# Side-chain edits in a minibinder against a helix-turn-helix regulator

The target is a helix-turn-helix transcriptional regulator from *Methylobacterium*.

Target sequence: MTPAQCRAGRALIDLSVTDLASKVGLDVALVRDFENGLNDPPSGTIEALRSALMTGGVIFTDGDSAGVRLGHKNGDEGTRLGELNTENDR

Starting binder sequence: SAELERVARRILRIMRRIARRAAKEFPGVRARVLSVRLSPGENDYLVTINVYDDDGNLVERGILPFRVNDDLSNAVIARRGRAFIRNLLRAAQ

Folding the sequences together gives this model.
């Protein structure tokens, strides 16, 4: 997981950097510095961030299609994609 | 800055063209490029894309990041954009 995918994944599921840090039990500054490319934390820490985003429904895409998408369409949560996904201001 | 906005508009135009062309290849689903926005800290152009079915239901969503500091030629944008949009459309089928 790259810093760019972490930023995009948070935007996709509407998490702040503080929310993500809280979910994994990390210092907010650590997560922010990772996303800004200022530090390179241990791979286990990066995997914890990735797993928290995956638990939130993020799928990481690789290669030329590298980005993030929602992969969860089950009916358990009751939250629809149309209710979560709109970040446009138009 | 004005330069960042020009690049974001260029990305938006290219991505929207890709989405329109891809509609012919993927019956029953359609990609719509909602926005190109700078991430907090202005590290990335975040391209937000929704996929709808023929009934207008939202069935998939993704974000494709382009780094601000990368050399973003039209060819690079088109190559990554086409690959990402096709991946979203396949996932929606």
């Amino acid at each position: 997981m790259t810093p760019a995918q972490c930023r995009a994944g948070r935007a996709l599921i509407d998490l702040s950097v503080t929310d993500l840090a809280s979910k994994v039990g990390l210092d907010v500054a650590l997560v922010r510095d990772f996303e800004n490319g200022l530090n390179d934390p241990p791979s286990g820490t990066i995997e914890a961030l990735r797993s928290a985003l995956m638990t939130g429904g993020v799928i990481f895409t690789d290669g030329d299609s590298a980005g993030v998408r929602l992969g969860h369409k089950n009916g358990d949560e009751g939250t629809r994609l149309g209710e979560l996904n709109t970040e446009n201001d138009r | 800055s004005a330069e960042l906005e020009r690049v974001a508009r260029r990305i938006l135009r290219i991505m929207r063209r890709i989405a329109r062309r891809a509609a012919k290849e993927f019956p029953g689903v359609r990609a719509r490029v909602l926005s190109v926005r700078l991430s907090p800290g202005e590290n990335d152009y975040l391209v937000t894309i929704n996929v709808y079915d023929d009934d207008g239901n939202l069935v998939e969503r993704g974000i494709l990041p382009f780094r601000v500091n990368d050399d973003l030629s039209n060819a690079v944008i088109a190559r990554r954009g086409r690959a990402f949009i096709r991946n979203l459309l396949r996932a929606a089928q």

All structures and binding effects described here, however reasonable they seem, are computed predictions rather than measurements.

## 1. L46V, F84N and L88Q

The starting design is the first baseline. Its L46 rests on target A8, F84 covers target S65, G67 and V68, and L88 lies against target R69. The calculation strongly disfavors the variant and finds no reliable binding pose. Replacing two hydrophobic helix residues with amides probably removes useful packing, although the shortening at position 46 may also contribute.

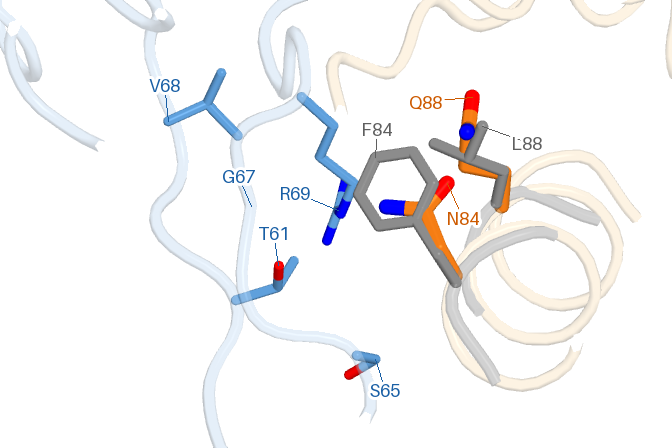
F84N and L88Q are overlaid on the earlier pose near target S65, G67, V68 and R69, with old side chains gray, new ones orange and target residues blue. Each close-up shows one of several predicted models, with close polar atoms joined by dashes; some don't hold up in repeat predictions, and the text doesn't count them.

## 2. L46I, I63H and F84S

Binder L46 and F84 change along with I63, which sits against target A8, A11 and L12 and forms a backbone hydrogen bond with target V68. This variant is also strongly disfavored, and cannot be placed with confidence. Histidine and serine are presumably too polar for these surfaces, but no edit can be blamed individually.

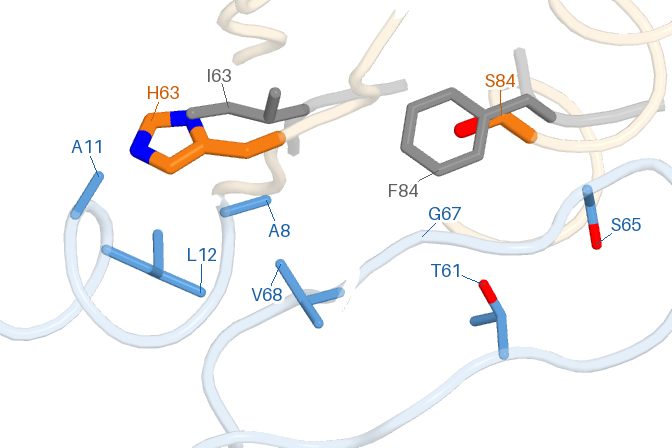
I63H and F84S are shown with target A8, A11, L12, G67 and V68.

## 3. N50M

N50, on the binder's second strand, makes no lasting contact with the target. The calculation disfavors methionine here by a wide margin. M50 makes no lasting contact either, yet the binder shifts position. The contacts do not explain the result.

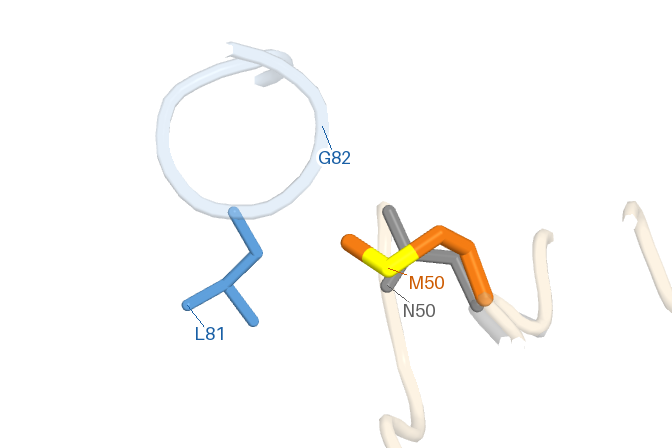
N50M is shown near target L81 and G82, with the old binder overlaid on the new pose.

## 4. L46V and L58F

Binder L46 meets target A8, while L58, in a loop, rests on target L81 and G82. The pair of edits is strongly disfavored. V46 loses its contact, F58 keeps only L81, and binder N43 comes away from target R7. Valine may be too short to reach the target helix, though its effect is not isolated.

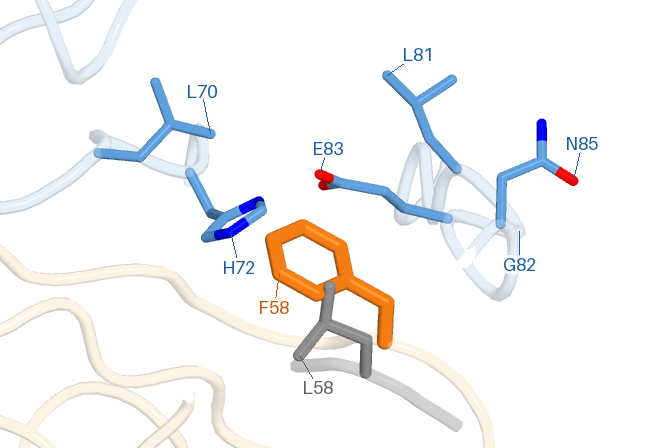
L58F appears beside target L81 and G82.

## 5. V59W, P65Q and A83K

On the binder's third strand, V59 grazes target K73 and L81, and P65 fits against target A4 and A8. A83, on its second helix, meets target D64 and S65. The calculation heavily disfavors the combination, leaving no dependable pose. All three side chains grow, so crowding is a possible cause.

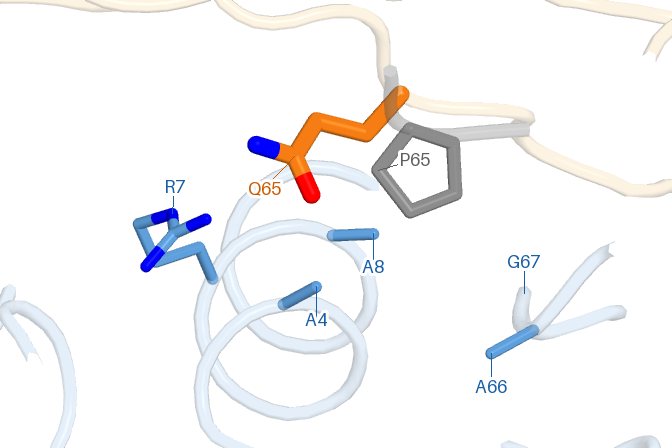
P65Q is drawn with target A4, R7 and A8.

## 6. A83L, N87Q and L88E

Along the binder's second helix, A83 contacts target D64 and S65, N87 brushes target T61, S65 and R69, and L88 leans on R69. The variant is strongly disfavored. Q87 gains a hydrogen bond to S65, but L83 and E88 only skim their partners, and binder A91 loses R69. One new hydrogen bond apparently cannot repay the lost packing.

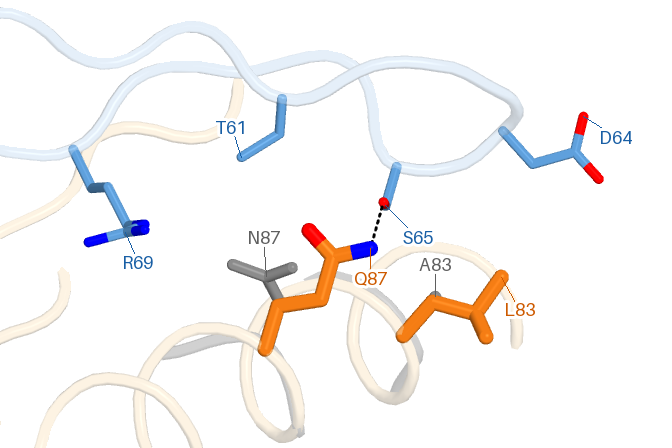
N87Q and A83L are shown near target T61, D64, S65 and R69.

## 7. P65I

Binder P65, which rests on target A4 and A8, now changes alone. Isoleucine is disfavored by the calculation. It contacts target A4, Q5 and G67 and, having the amide hydrogen that proline lacks, can pair with the backbone of target A66. However, binder N43, L46 and E60 lose their packing against target R7, A8 and R69, respectively. The local gain seems to cost the wider fit.

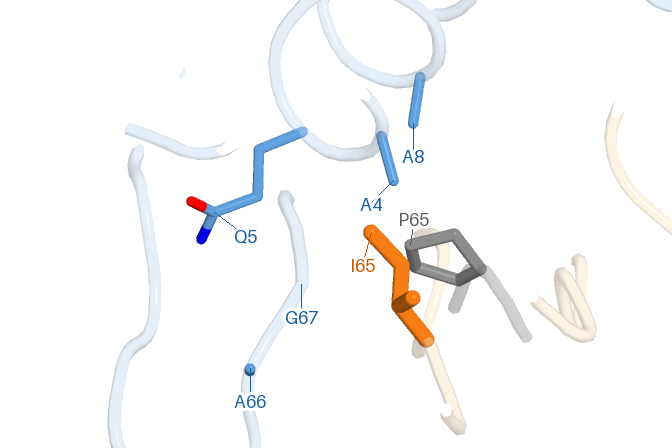
P65I appears among target A4, Q5, A8, A66 and G67.

## 8. R37K and N43H

Binder R37, on the first strand, only grazes target E87, and loop residue N43 lies against target R7. The calculation favors this variant, which becomes the baseline. K37 has no persistent contact, whereas H43 keeps R7 and adds both packing and a hydrogen bond with target N36. The histidine ring, flat and polar, is the likelier contributor, although the two edits are not separated.

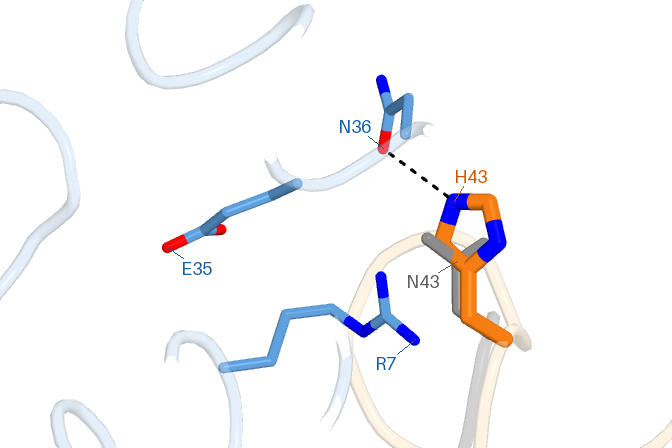
N43H is shown with target R7, E35 and N36.

## 9. D44E, E60I and I63D

Binder D44 forms a salt bridge with target R7. E60 forms another with target R69, lies along it and hydrogen-bonds to the backbone of target L70, while I63 covers target A8, A11 and L12. The edits are strongly disfavored, and no credible pose emerges. Placing aspartate on a hydrophobic patch is probably costly, as may be disturbing the salt bridges.

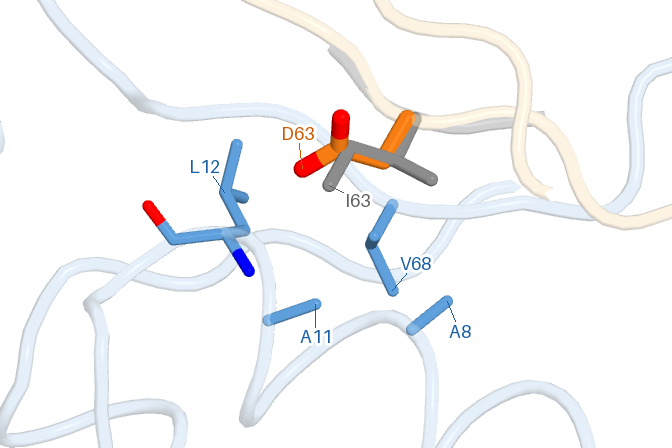
I63D is overlaid on the earlier pose beside target A8, A11, L12 and V68.

## 10. E60I, R79F and A91Y

Binder E60 and R79 pair with the opposite charges of target R69 and D64, and A91 also touches R69. The calculation disfavors the variant. I60 and Y91 still lie against R69, but F79 has no stable partner, and binder A83 and F84 lose target D64 and V68, respectively. Nonpolar contact seems a poor substitute for the salt bridges.

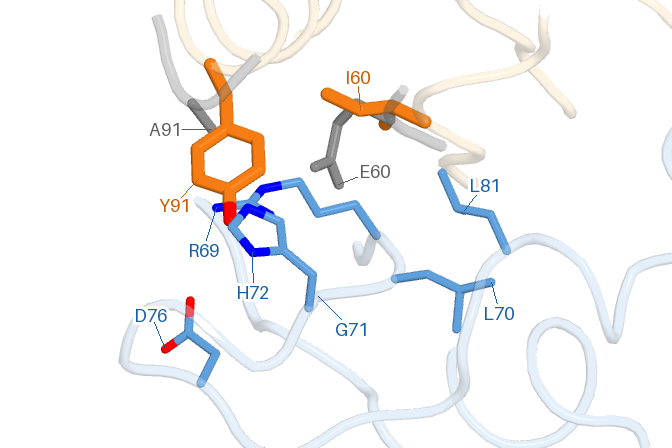
E60I and A91Y are drawn around target R69 and L70.

## 11. I14L and H43T

Binder I14, in the first helix, has no regular target contact, while H43 engages target R7 and N36. This pair of edits is disfavored. L14 stays out of contact, and T43 hydrogen-bonds to R7 but no longer reaches N36. This supports a role for histidine in spanning both residues, without excluding an effect of I14L.

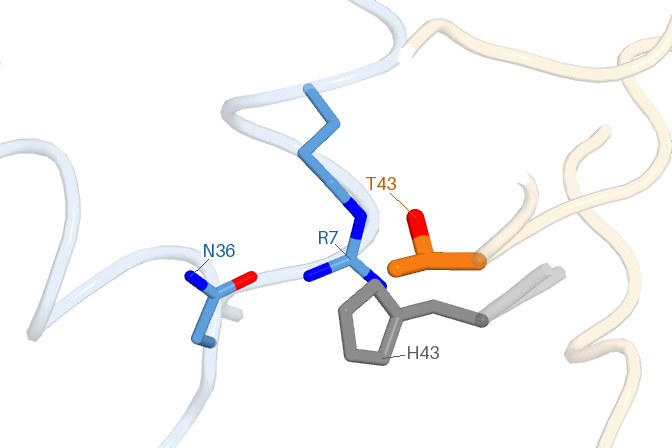
H43T appears beside target R7 and N36.

## 12. L46I

Binder L46, on the second strand and touching target A8, is exchanged for its isomer. The edit is strongly disfavored by the calculation. I46 fails to hold any target contact, just as valine does in variant 4. Both branch close to the backbone, which suggests that this position needs its bulk farther out.

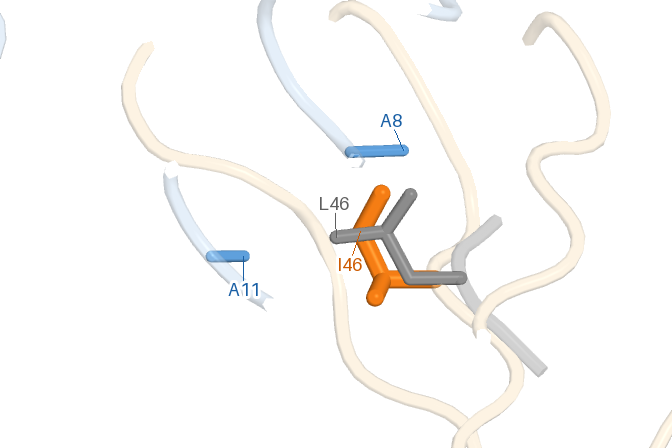
L46I is shown with target A8 and A11.

## 13. L34E, L58Q and N69A

Binder L34, on the first strand, and N69, in a loop, lack steady target partners, while L58 rests on target L81. The calculation favors the variant, and all three edits enter the baseline. E34 and A69 remain out of contact, Q58 only brushes L81, and binder R79 adds packing to its salt bridge with target D64. The benefit may be indirect, as the contacts at the edited positions do not account for it.

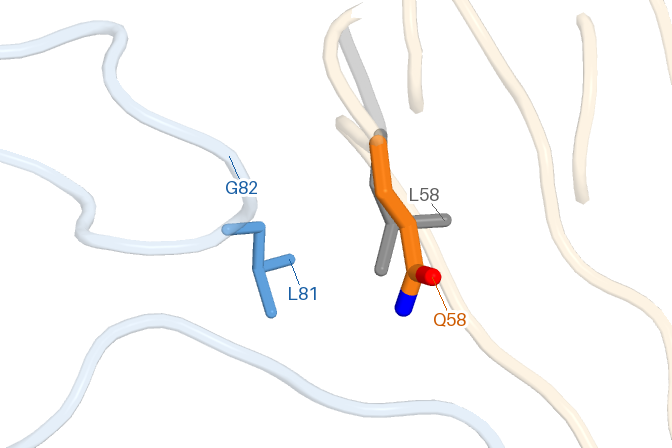
L58Q is drawn next to target L81 and G82.

## 14. Q58I, R79Y and F84W

Binder Q58 skims target L81, R79 pairs with target D64, and F84 covers target S65, G67 and V68. The combination is heavily disfavored. I58 remains peripheral, Y79 exchanges the salt bridge for a hydrogen bond, and W84 trades S65 for target T61. Binder R80 moves its hydrogen bond from the backbone of target A66 to that of D64, and binder E60 and A83 lose some packing. The lost charge and the larger ring may both unsettle the helix.

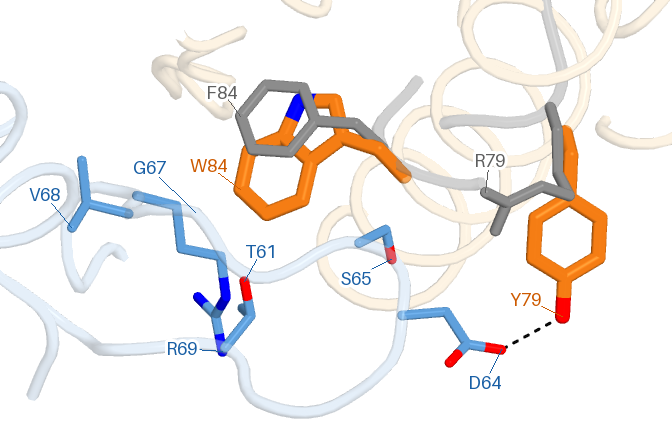
F84W and R79Y are shown with target T61, D64, S65, G67 and V68.

## 15. L46F

Binder L46 still touches only target A8. Phenylalanine is favored by the calculation and joins the baseline. The pose shifts, and F46 lies across target R7, A8 and A11. As the sole edit, it earns the credit. Its ring probably extends over a helix face left open by small alanines, which valine and isoleucine fail to reach.

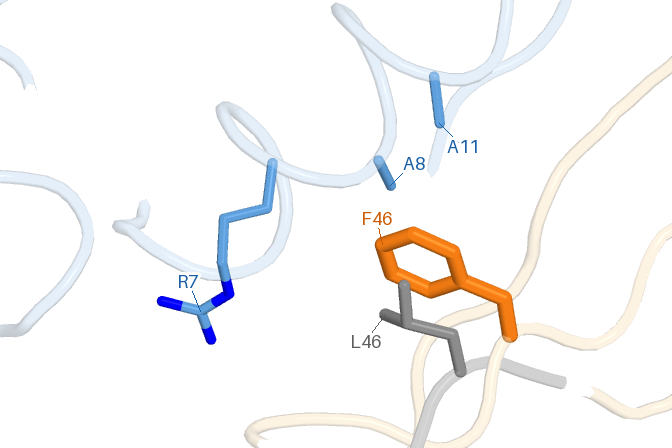
L46F appears against target R7, A8 and A11.

## 16. Q58R and F84M

In this baseline, binder Q58 has no lasting contact and F84 still covers target S65, G67 and V68. The calculation is essentially indifferent to the variant. R58 finds no steady partner, and M84 meets target T61 and S65 in a shifted pose. Binder P65 trades target A8 for G67, and binder R80 gains packing and a hydrogen bond with target D64. Gains and losses appear to balance, suggesting that position 84 can accept a flexible hydrophobic residue.

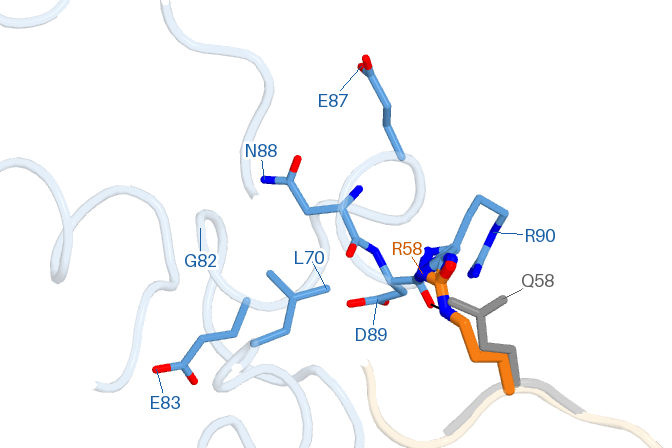
Q58R is shown with target L70, G82, E83, E87 and D89.

## 17. D44Y, R61L and P65Y

Binder D44 pairs with target R7, and P65 sits on target A4 and A8. Binder R61 lies against target L12 and L70, sharing a backbone hydrogen bond with the latter. The calculation strongly disfavors the variant and yields no trustworthy pose. A lost salt bridge and crowding at position 65 are plausible causes, though neither can be separated from R61L.

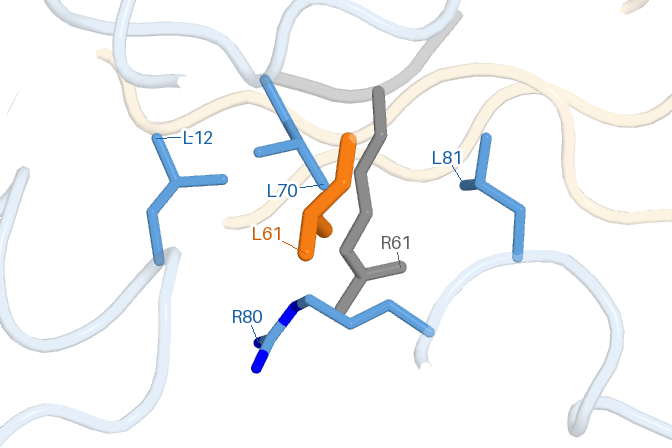
R61L is drawn near target L12 and L70.

## The resulting design and what the target prefers

The best design is variant 15, which carries L34E, R37K, N43H, L46F, L58Q and N69A. It is strongly favored over the start, and its interface is predicted with confidence.

Final binder sequence: SAELERVARRILRIMRRIARRAAKEFPGVRARVESVKLSPGEHDYFVTINVYDDDGNQVERGILPFRVADDLSNAVIARRGRAFIRNLLRAAQ

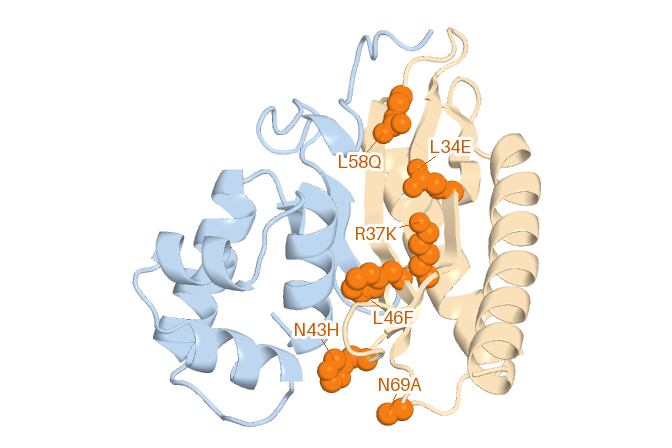
The whole final complex is shown with the target pale blue, the binder pale orange and the side chains that differ from the start as orange spheres.

The predictions favor a binder whose third strand pairs with the target backbone, R61 with target L70 and I63 with target V68, while nonpolar side chains cover the adjacent target helix. Hydrophobic I63 lies over target A8, A11 and L12, compact P65 over A4 and A8, and aromatic F46 over R7, A8 and A11. Single edits directly support the choices at 46 and 65. On the binder's second helix, the favored designs keep a small A83, a hydrophobic F84 (methionine appears tolerable), and L88 and A91 against target R69.

Around this core, they retain complementary charges: binder D44, E60 and R79 face target R7, R69 and D64, respectively. Binder H43 adds a hydrogen bond to target N36, and binder R80 one to the backbone of target A66, whereas packing from position 58 appears dispensable.

The predictions argue against valine or isoleucine at binder position 46, larger residues at 65 and, for unclear reasons, methionine at 50. With less certainty, because these edits come in combinations, they also discourage polar residues at 63, 84 or 88, tryptophan at 84, added bulk at 83 and removal of the salt bridges.